Engineer: The target is a MarR family transcriptional regulator from Micrococcales, belonging to a family of DNA-binding proteins. The binder is a 63-residue minibinder.
Target sequence: MRRQMSAGMDMNATDVDALRFVIARELAGECPTPRSLADYLGISTASTTKLLDRLTASGHLVREPNPEDRRSVVVRATDHAHREVRGHMARMHRRMMEVARAVPEHSRAAVAEFLDAMAESLRQEAGPGADDSPGAAGAAGPDAGPETGPGKGPEAGAATR
Starting design: MSKKQKELNRLYDALFNQHYFIEIVPTLVAGLSEKKQARAKQKAIEIKEGIIKLIKKLKKEMQ

Backbone model:
């Protein structure tokens, strides 16, 4: 009887898509709007409002004043949502890596080679000429995502820093 | 919707996945030298930054 293990999230597939949308935009330093969410999901404004009301009631999303225009609103993921997603992603990755750890040590070297290749591929696509631009590496300093992630303020902000 | 919008959505998905992937990199490379472990983590961070740059580039092209 494993059907009950997924019921704890209380979200349908569209609700999950909305949550991932909001978190992904926050990671890019953006403030998603209800309209941008409606466009992403391909649903009406009315349906988007009902979805946002549902996810607000479940404690996953909130509406906040737009920091660039206080007359409009943006959607943000709550600390609860961030912790839930972090736990889910960590469990999924850990299970996959438990299988990989049963492989000989060279599997770890292959991970490093994959990361090198991905970084190079992205550097070529992101660089100004989309060529082998040698200085395009992300020397953007210590953007250590885990420590500075959106979920660092579960106690409503300033008190937790 | 448009091809560019679909590509943009894929980049946001990649950013989401990469962000959480960085957290497991130390486990994936445990047992390698300290220098190799630091390099792997740094490369994973560079990938996240590269995805952000691609998002910004594509959004400017769509304006």
């Amino acid at each position: 009887m494993r059907r009950q293990m997924s019921a704890g999230m209380d979200m349908n597939a569209t609700d999950v898509d909305a949550l991932r949308f909001v978190i992904a935009r926050e990671l890019a330093g953006e403030c998603p709007t209800p309209r941008s969410l409606a466009d992403y999901l391909g649903i009406s404004t009315a349906s988007t409002t009902k979805l946002l009301d549902r996810l607000t009631a479940s404690g996953h999303l909130v509406r906040e004043p737009n920091p660039e225009d206080r007359r409009s609103v943006v959607v943000r993921a709550t600390d609860h949502a961030h912790r839930e997603v972090r736990g889910h992603m960590a469990r999924m990755h850990r299970r996959m890596m438990e299988v990989a750890r049963a492989v000989p040590e060279h599997s770890r070297a292959a991970v490093a080679e994959f990361l090198d290749a991905m970084a190079e591929s992205l550097r070529q696509e992101a660089g100004p000429g989309a060529d082998d631009s040698p200085g395009a590496a992300g020397a953007a300093g210590p953007d250590a995502g885990p420590e500075t992630g959106p979920g660092k303020g579960p106690e409503a902000g300033a008190a937790t820093r | 919707m448009s091809k560019k919008q679909k590509e943009l959505n894929r980049l946001y998905d990649a950013l989401f996945n990469q962000h959480y992937f960085i957290e497991i990199v130390p486990t994936l490379v445990a047992g390698l030298s300290e220098k190799k472990q630091a390099r792997a983590k740094q490369k994973a961070i560079e990938i996240k930054e590269g995805i952000i740059k691609l998002i910004k580039k594509l959004k400017k092209e769509m304006q």
How does the starting design sit?

Analyst: It uses two helices. On helix 1, the binder's Y12, L15, F16, Y20 and I24 pack along the target's surface from R20 to H93, N9 hydrogen-bonds to the target's R25, and E23 forms a salt bridge with its R86. Helix 2 lies along the target's L115 to A126, with I47 at the centre of a greasy patch and K43, E46 and L54 around it. K59 reaches the target's E30. Every structure and outcome here is a model's prediction, and none has been tested in the lab.

Engineer: Start with E23K. Does this mutation likely improve, impair or maintain binding?

Analyst: It likely maintains predicted binding, so the incumbent stays. E23 packs on the target's R86 and pairs with its charge; K23 only grazes M97. Lysine cannot make that salt bridge, since both side chains are positive. New hydrogen bonds from Y12 to the target's R25 and from D13 to its Y40 may offset the loss.

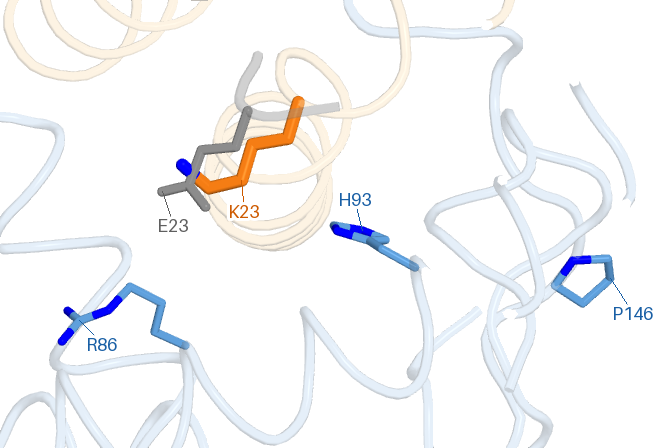
Close-up of E23K, with the old side chain gray, the new one orange and the target's R86, H93 and P146 blue. Here and below, any dashes link polar atoms that lie close in one sampled model; the text follows the consensus of the predictions, so the two can differ.

Engineer: Next, I47M with K57Y. What consequence do they have for binding?

Analyst: None; predicted binding is unchanged, and the incumbent stays. M47 covers the same target residues as I47: L115, M118, A119 and L122. K57 gives up its hydrogen bond to the backbone of the target's E125, and Y57 finds no steady partner. Methionine is also hydrophobic, which probably explains why the patch stays covered.

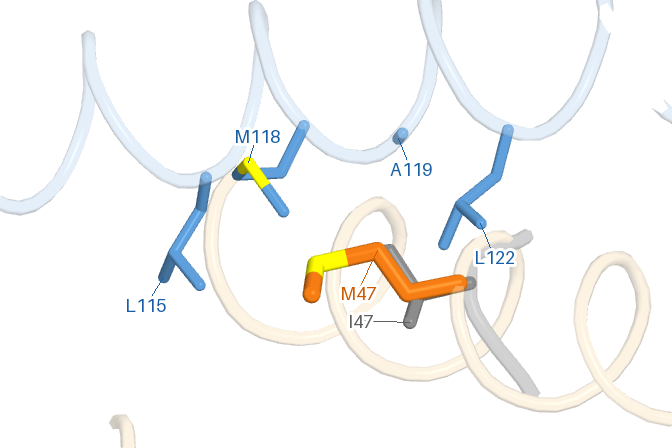
Close-up of I47M, with the target's L115, M118, A119 and L122.

Engineer: Would Y20L plus G50W strengthen how the binder grips the target?

Analyst: No, the pair weakens the predicted grip, and the incumbent stays. Y20 packs on the target's V85, R86 and M89, while L20 keeps only M89. W50 gains packing on the target's L122, but I47 loses L115. The smaller, non-aromatic side chain at 20 may leave part of that surface uncovered, though this trial cannot separate the two mutations.

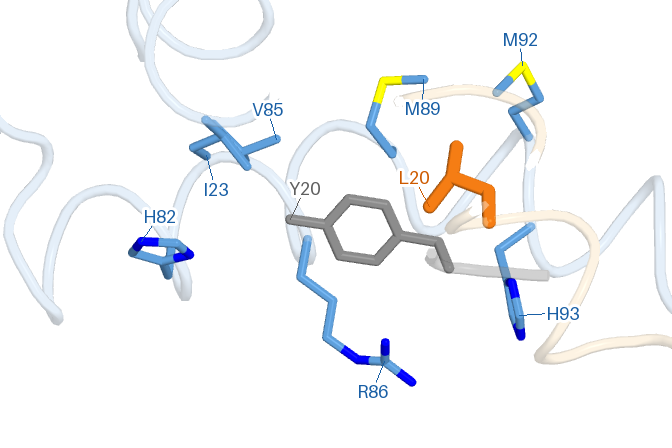
Close-up of Y20L, with the target's I23, H82, V85, R86, M89, M92 and H93.

Engineer: Is the variant with F16D and L28D worse at binding the target than the incumbent?

Analyst: No, it is predicted to be equivalent, so the incumbent stays. F16 packs on the target's R20, I23, V85 and M89; D16 keeps only R20, now through a salt bridge. L28 loses its packing on M97 and V111, and D28 touches nothing steadily. The binder also takes a different pose, so this is no simple swap of contacts. The new charge pairing may pay for some of the lost greasy packing.

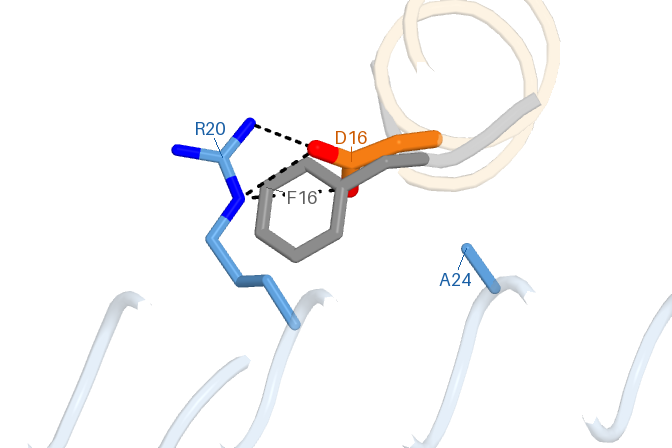
Close-up of F16D, the old binder laid onto the new pose, with the target's R20 and A24.

Engineer: Estimate whether K43V improves, impairs or maintains binding.

Analyst: It likely maintains predicted binding; the incumbent stays. K43 packs on the target's L115 and A119 but sits near its R123, a like charge. V43 packs on L115 and D116. Valine removes the repulsion but also shortens the side chain, and those effects may cancel.

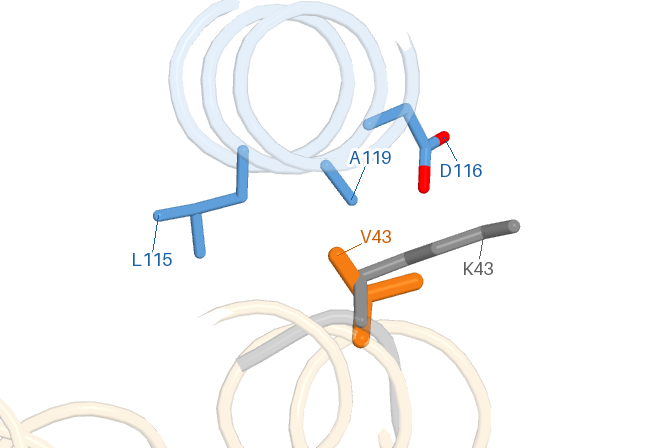
Close-up of K43V, the old binder laid onto the new pose, with the target's L115, D116 and A119.

Engineer: What consequence does G50L have for binding?

Analyst: None that the model sees; predicted binding is unchanged and the incumbent stays. G50 only grazes the target's L122 and A126, whereas L50 packs on A119, L122 and R123. The extra hydrophobic contact brings no predicted gain, and the contacts don't say why.

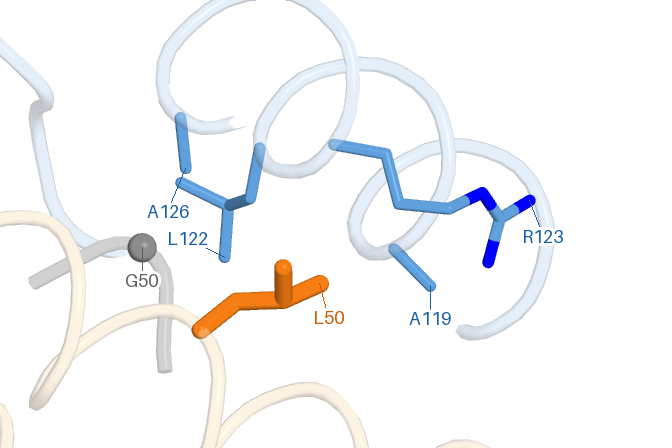
Close-up of G50L, with the target's A119, L122, R123 and A126.

Engineer: Would L32Y together with K48I strengthen the grip?

Analyst: No, predicted binding stays roughly where it was, as does the incumbent. L32, in the loop between the helices, just brushes the target's E105 and R108, and Y32 has no steady contact. Position 48 has none before or after. R39 loses its salt bridge with the target's D116 as the pose shifts, so that pairing may matter little.

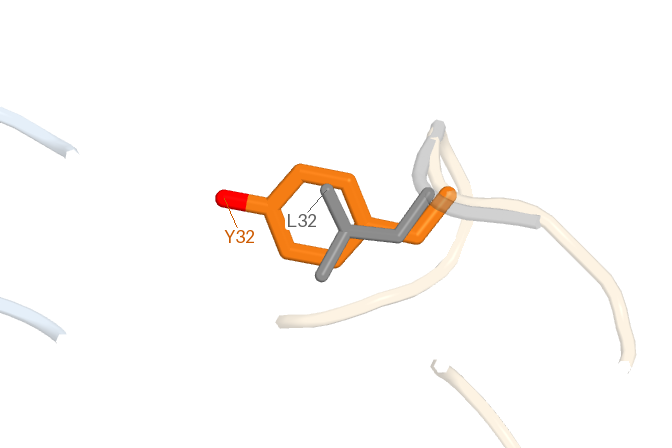
Close-up of L32Y, the old binder laid onto the new pose, with no target residue close enough to be drawn.

Engineer: Is the E49Y variant worse at binding than the incumbent?

Analyst: No, it is predicted to be equivalent, and the incumbent stays. Neither E49 nor Y49 holds a steady contact with the target. N9 loses its hydrogen bond to the target's R25 in the shifted pose. Position 49 probably faces away from the contacts that count.

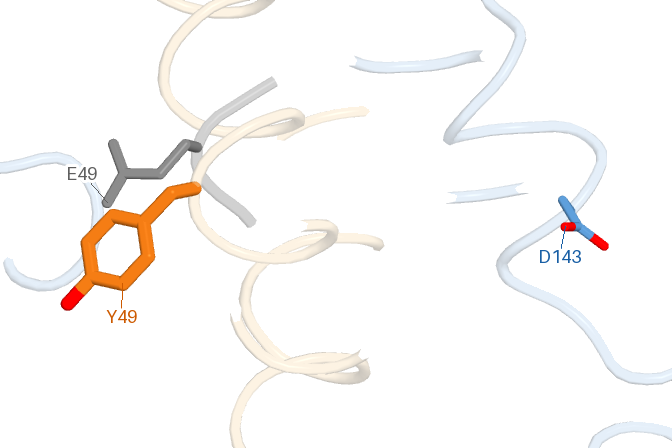
Close-up of E49Y, with the target's D143.

Engineer: Take I51S with I55M. Do they likely improve, impair or maintain binding?

Analyst: They likely impair it, and by a large predicted margin; the incumbent stays. Yet neither position does much at the interface: residue 51 grazes the target's L122 before and after, and 55 moves from a light touch on E30 to one on A28. Y20 loses its packing on V85. Polar serine may disturb the binder's own greasy packing, but the contacts cannot show that, nor which mutation is responsible.

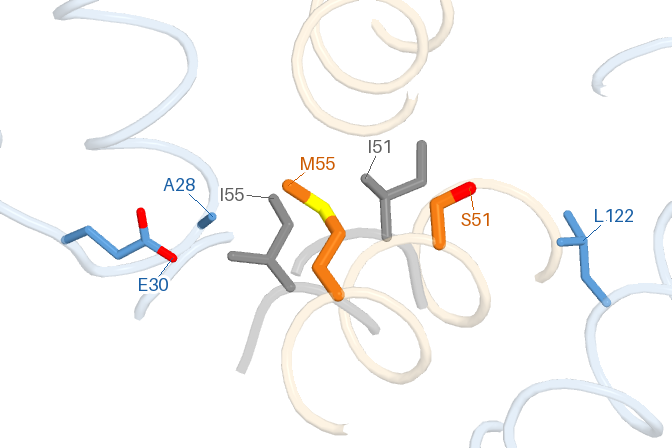
Close-up of I55M and I51S, with the target's A28, E30 and L122.

Engineer: What consequence does E49Q have for binding?

Analyst: None; predicted binding is unchanged and the incumbent stays. Q49, like E49 and Y49, makes no steady target contact. Elsewhere K53 gains a hydrogen bond to the target's S133, and L28 loses M97. Removing the charge probably matters little because nothing on the target is using it.

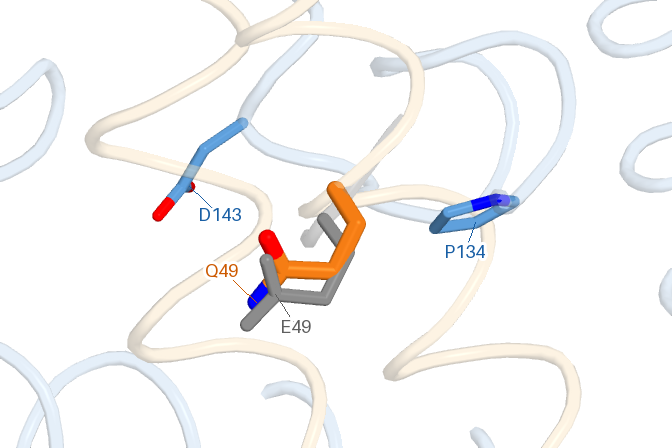
Close-up of E49Q, with the target's P134 and D143.

Engineer: Would H19N plus A44F strengthen how the binder grips the target?

Analyst: No, the pair weakens the predicted grip, so the incumbent stays. N19 still packs on the target's L27, as H19 does, and F44 turns a light touch on L115 into real packing. But Y20 loses R86, I24 loses H93, and N9 loses its hydrogen bond to R25. The bulk of phenylalanine may be what shifts helix 1, though the mutations aren't tested apart.

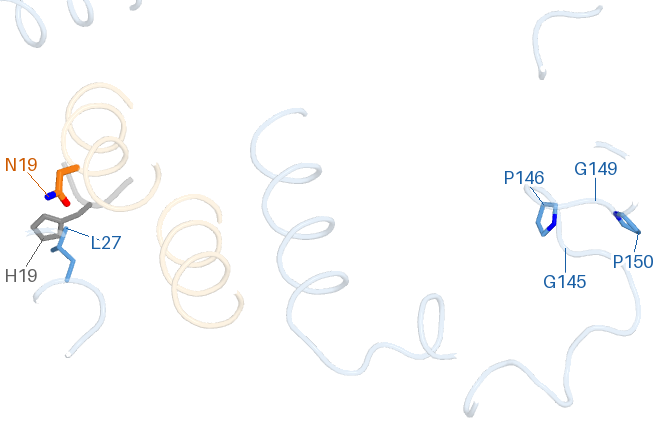
Close-up of H19N, with the target's L27, G145, P146, G149 and P150.

Engineer: Is the F21V variant worse at binding the target than the incumbent?

Analyst: No, it is predicted to be equivalent; the incumbent stays. F21 packs on the target's L115, while the smaller V21 only skims H93. L28 also loses V111. The aromatic ring at 21 is apparently not essential.

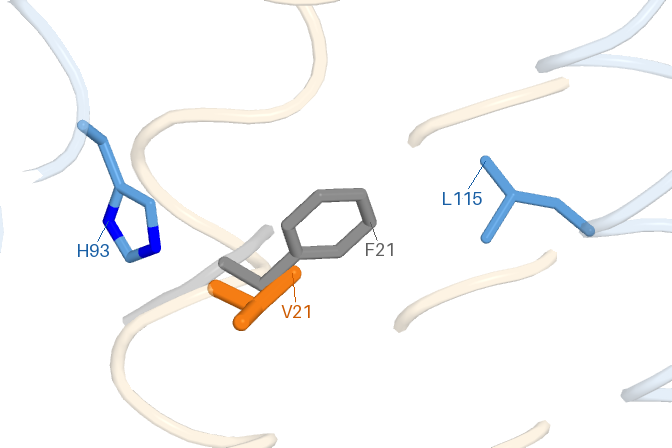
Close-up of F21V, with the target's H93 and L115.

Engineer: Estimate whether L54V improves, impairs or maintains binding.

Analyst: It likely maintains predicted binding, and the incumbent stays. V54 packs on the same target residues as L54, E125 and A126. Both side chains are hydrophobic, which probably makes them interchangeable here.

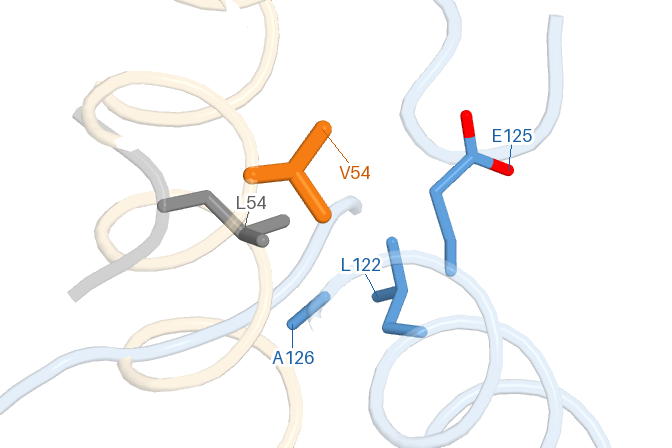
Close-up of L54V, with the target's L122, E125 and A126.

Engineer: What consequence do I47A and L54F have together?

Analyst: Predicted binding becomes stronger, and this variant is the new incumbent. I47 packs on the target's L115, M118, A119 and L122; A47 gives all that up and only grazes P134 and G135. F54 leaves E125 and A126 to pack on S133. The pose is different, perhaps because small alanine no longer holds helix 2 to the greasy patch. Which mutation helps is still open.

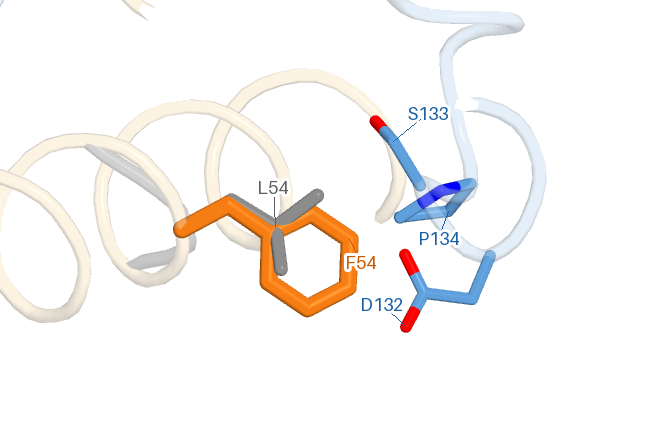
Close-up of L54F, the old binder laid onto the new pose, with the target's D132, S133 and P134.

Engineer: The incumbent now carries A47 and F54. Would A47I strengthen its grip?

Analyst: No, it weakens the predicted grip, so A47 stays. I47 recovers its packing on the target's L115, M118, A119 and L122, but E23 loses its packing on R86. With F54 held fixed, this isolates position 47: alanine is favored over isoleucine. Covering the greasy patch probably costs better contacts elsewhere.

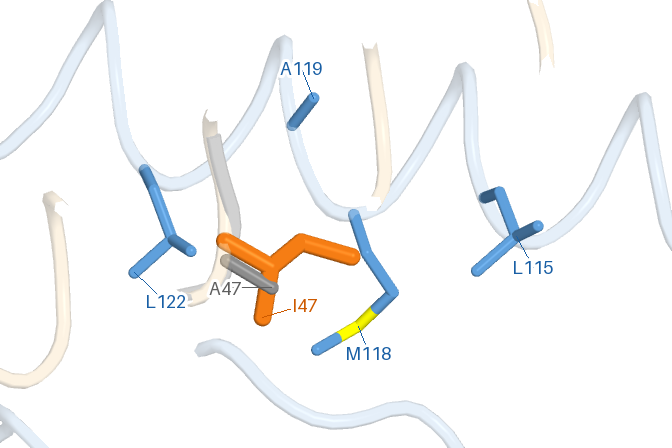
Close-up of A47I, the old binder laid onto the new pose, with the target's L115, M118, A119 and L122.

Engineer: Is the F54L variant, still with A47, worse than the incumbent?

Analyst: No, it is predicted to be better, and it becomes the new incumbent. F54 packs on the target's S133, while L54 has no steady contact, so the contacts don't explain the gain. Perhaps the large aromatic ring is simply a poor fit beside polar serine.

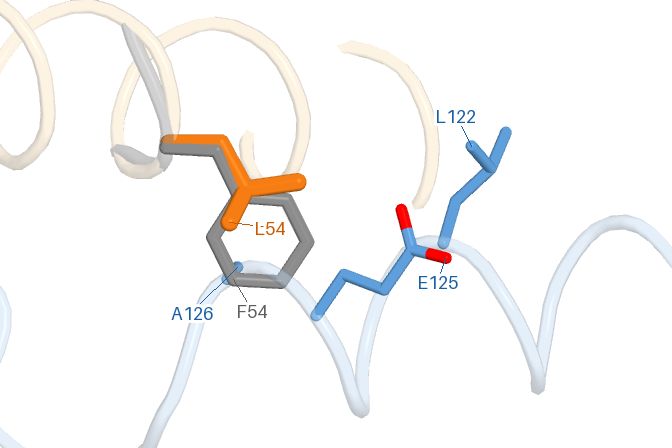
Close-up of F54L, the old binder laid onto the new pose, with the target's L122, E125 and A126.

Engineer: So which design ends up best?

Analyst: This one, the overall best, predicted to be far better than the start. With L54 restored, it differs from the start only by I47A.
Final design: MSKKQKELNRLYDALFNQHYFIEIVPTLVAGLSEKKQARAKQKAIEAKEGIIKLIKKLKKEMQ

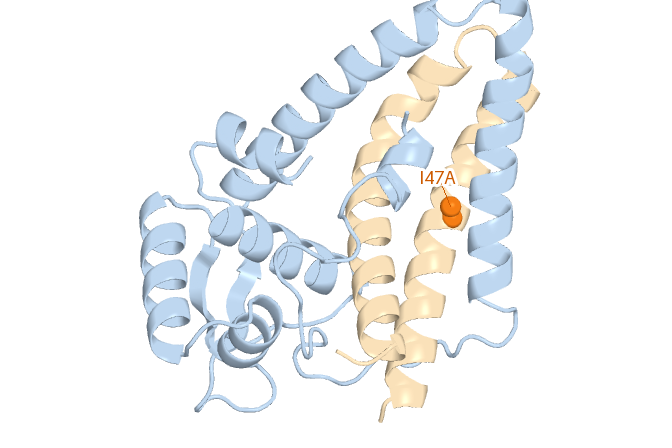
The whole final complex, target pale blue and binder pale orange, with the side chain that differs from the start as orange spheres.

Engineer: What does this target want from a binder?

Analyst: The predictions favor an interface carried by helix 1. Hydrophobic and aromatic side chains do most of the covering: L15 on the target's L27 and A28, F16 on R20, I23 and V85, Y20 on V85, R86 and M89, and I24 on H93. Keeping tyrosine at 20 looks prudent, though its loss was only tried alongside G50W. F16 is less certain, since F16D with L28D held level in another pose.

Around that core, acidic and polar side chains suit the target's arginines: D13 and N17 reach R20, and E23 pairs with R86, though E23K cost nothing in the starting pose. Y12 and K59 both reach E30.

On helix 2, the predictions favor small alanine at 47 over isoleucine, and leucine over phenylalanine at 54 once A47 is there. Position 49 tolerates very different side chains. Avoid I51S with I55M, and be wary of H19N with A44F; neither pair has been split. Above all, more contact is not always better: the best design gives up the greasy patch from L115 to L122 and is still predicted to bind more strongly.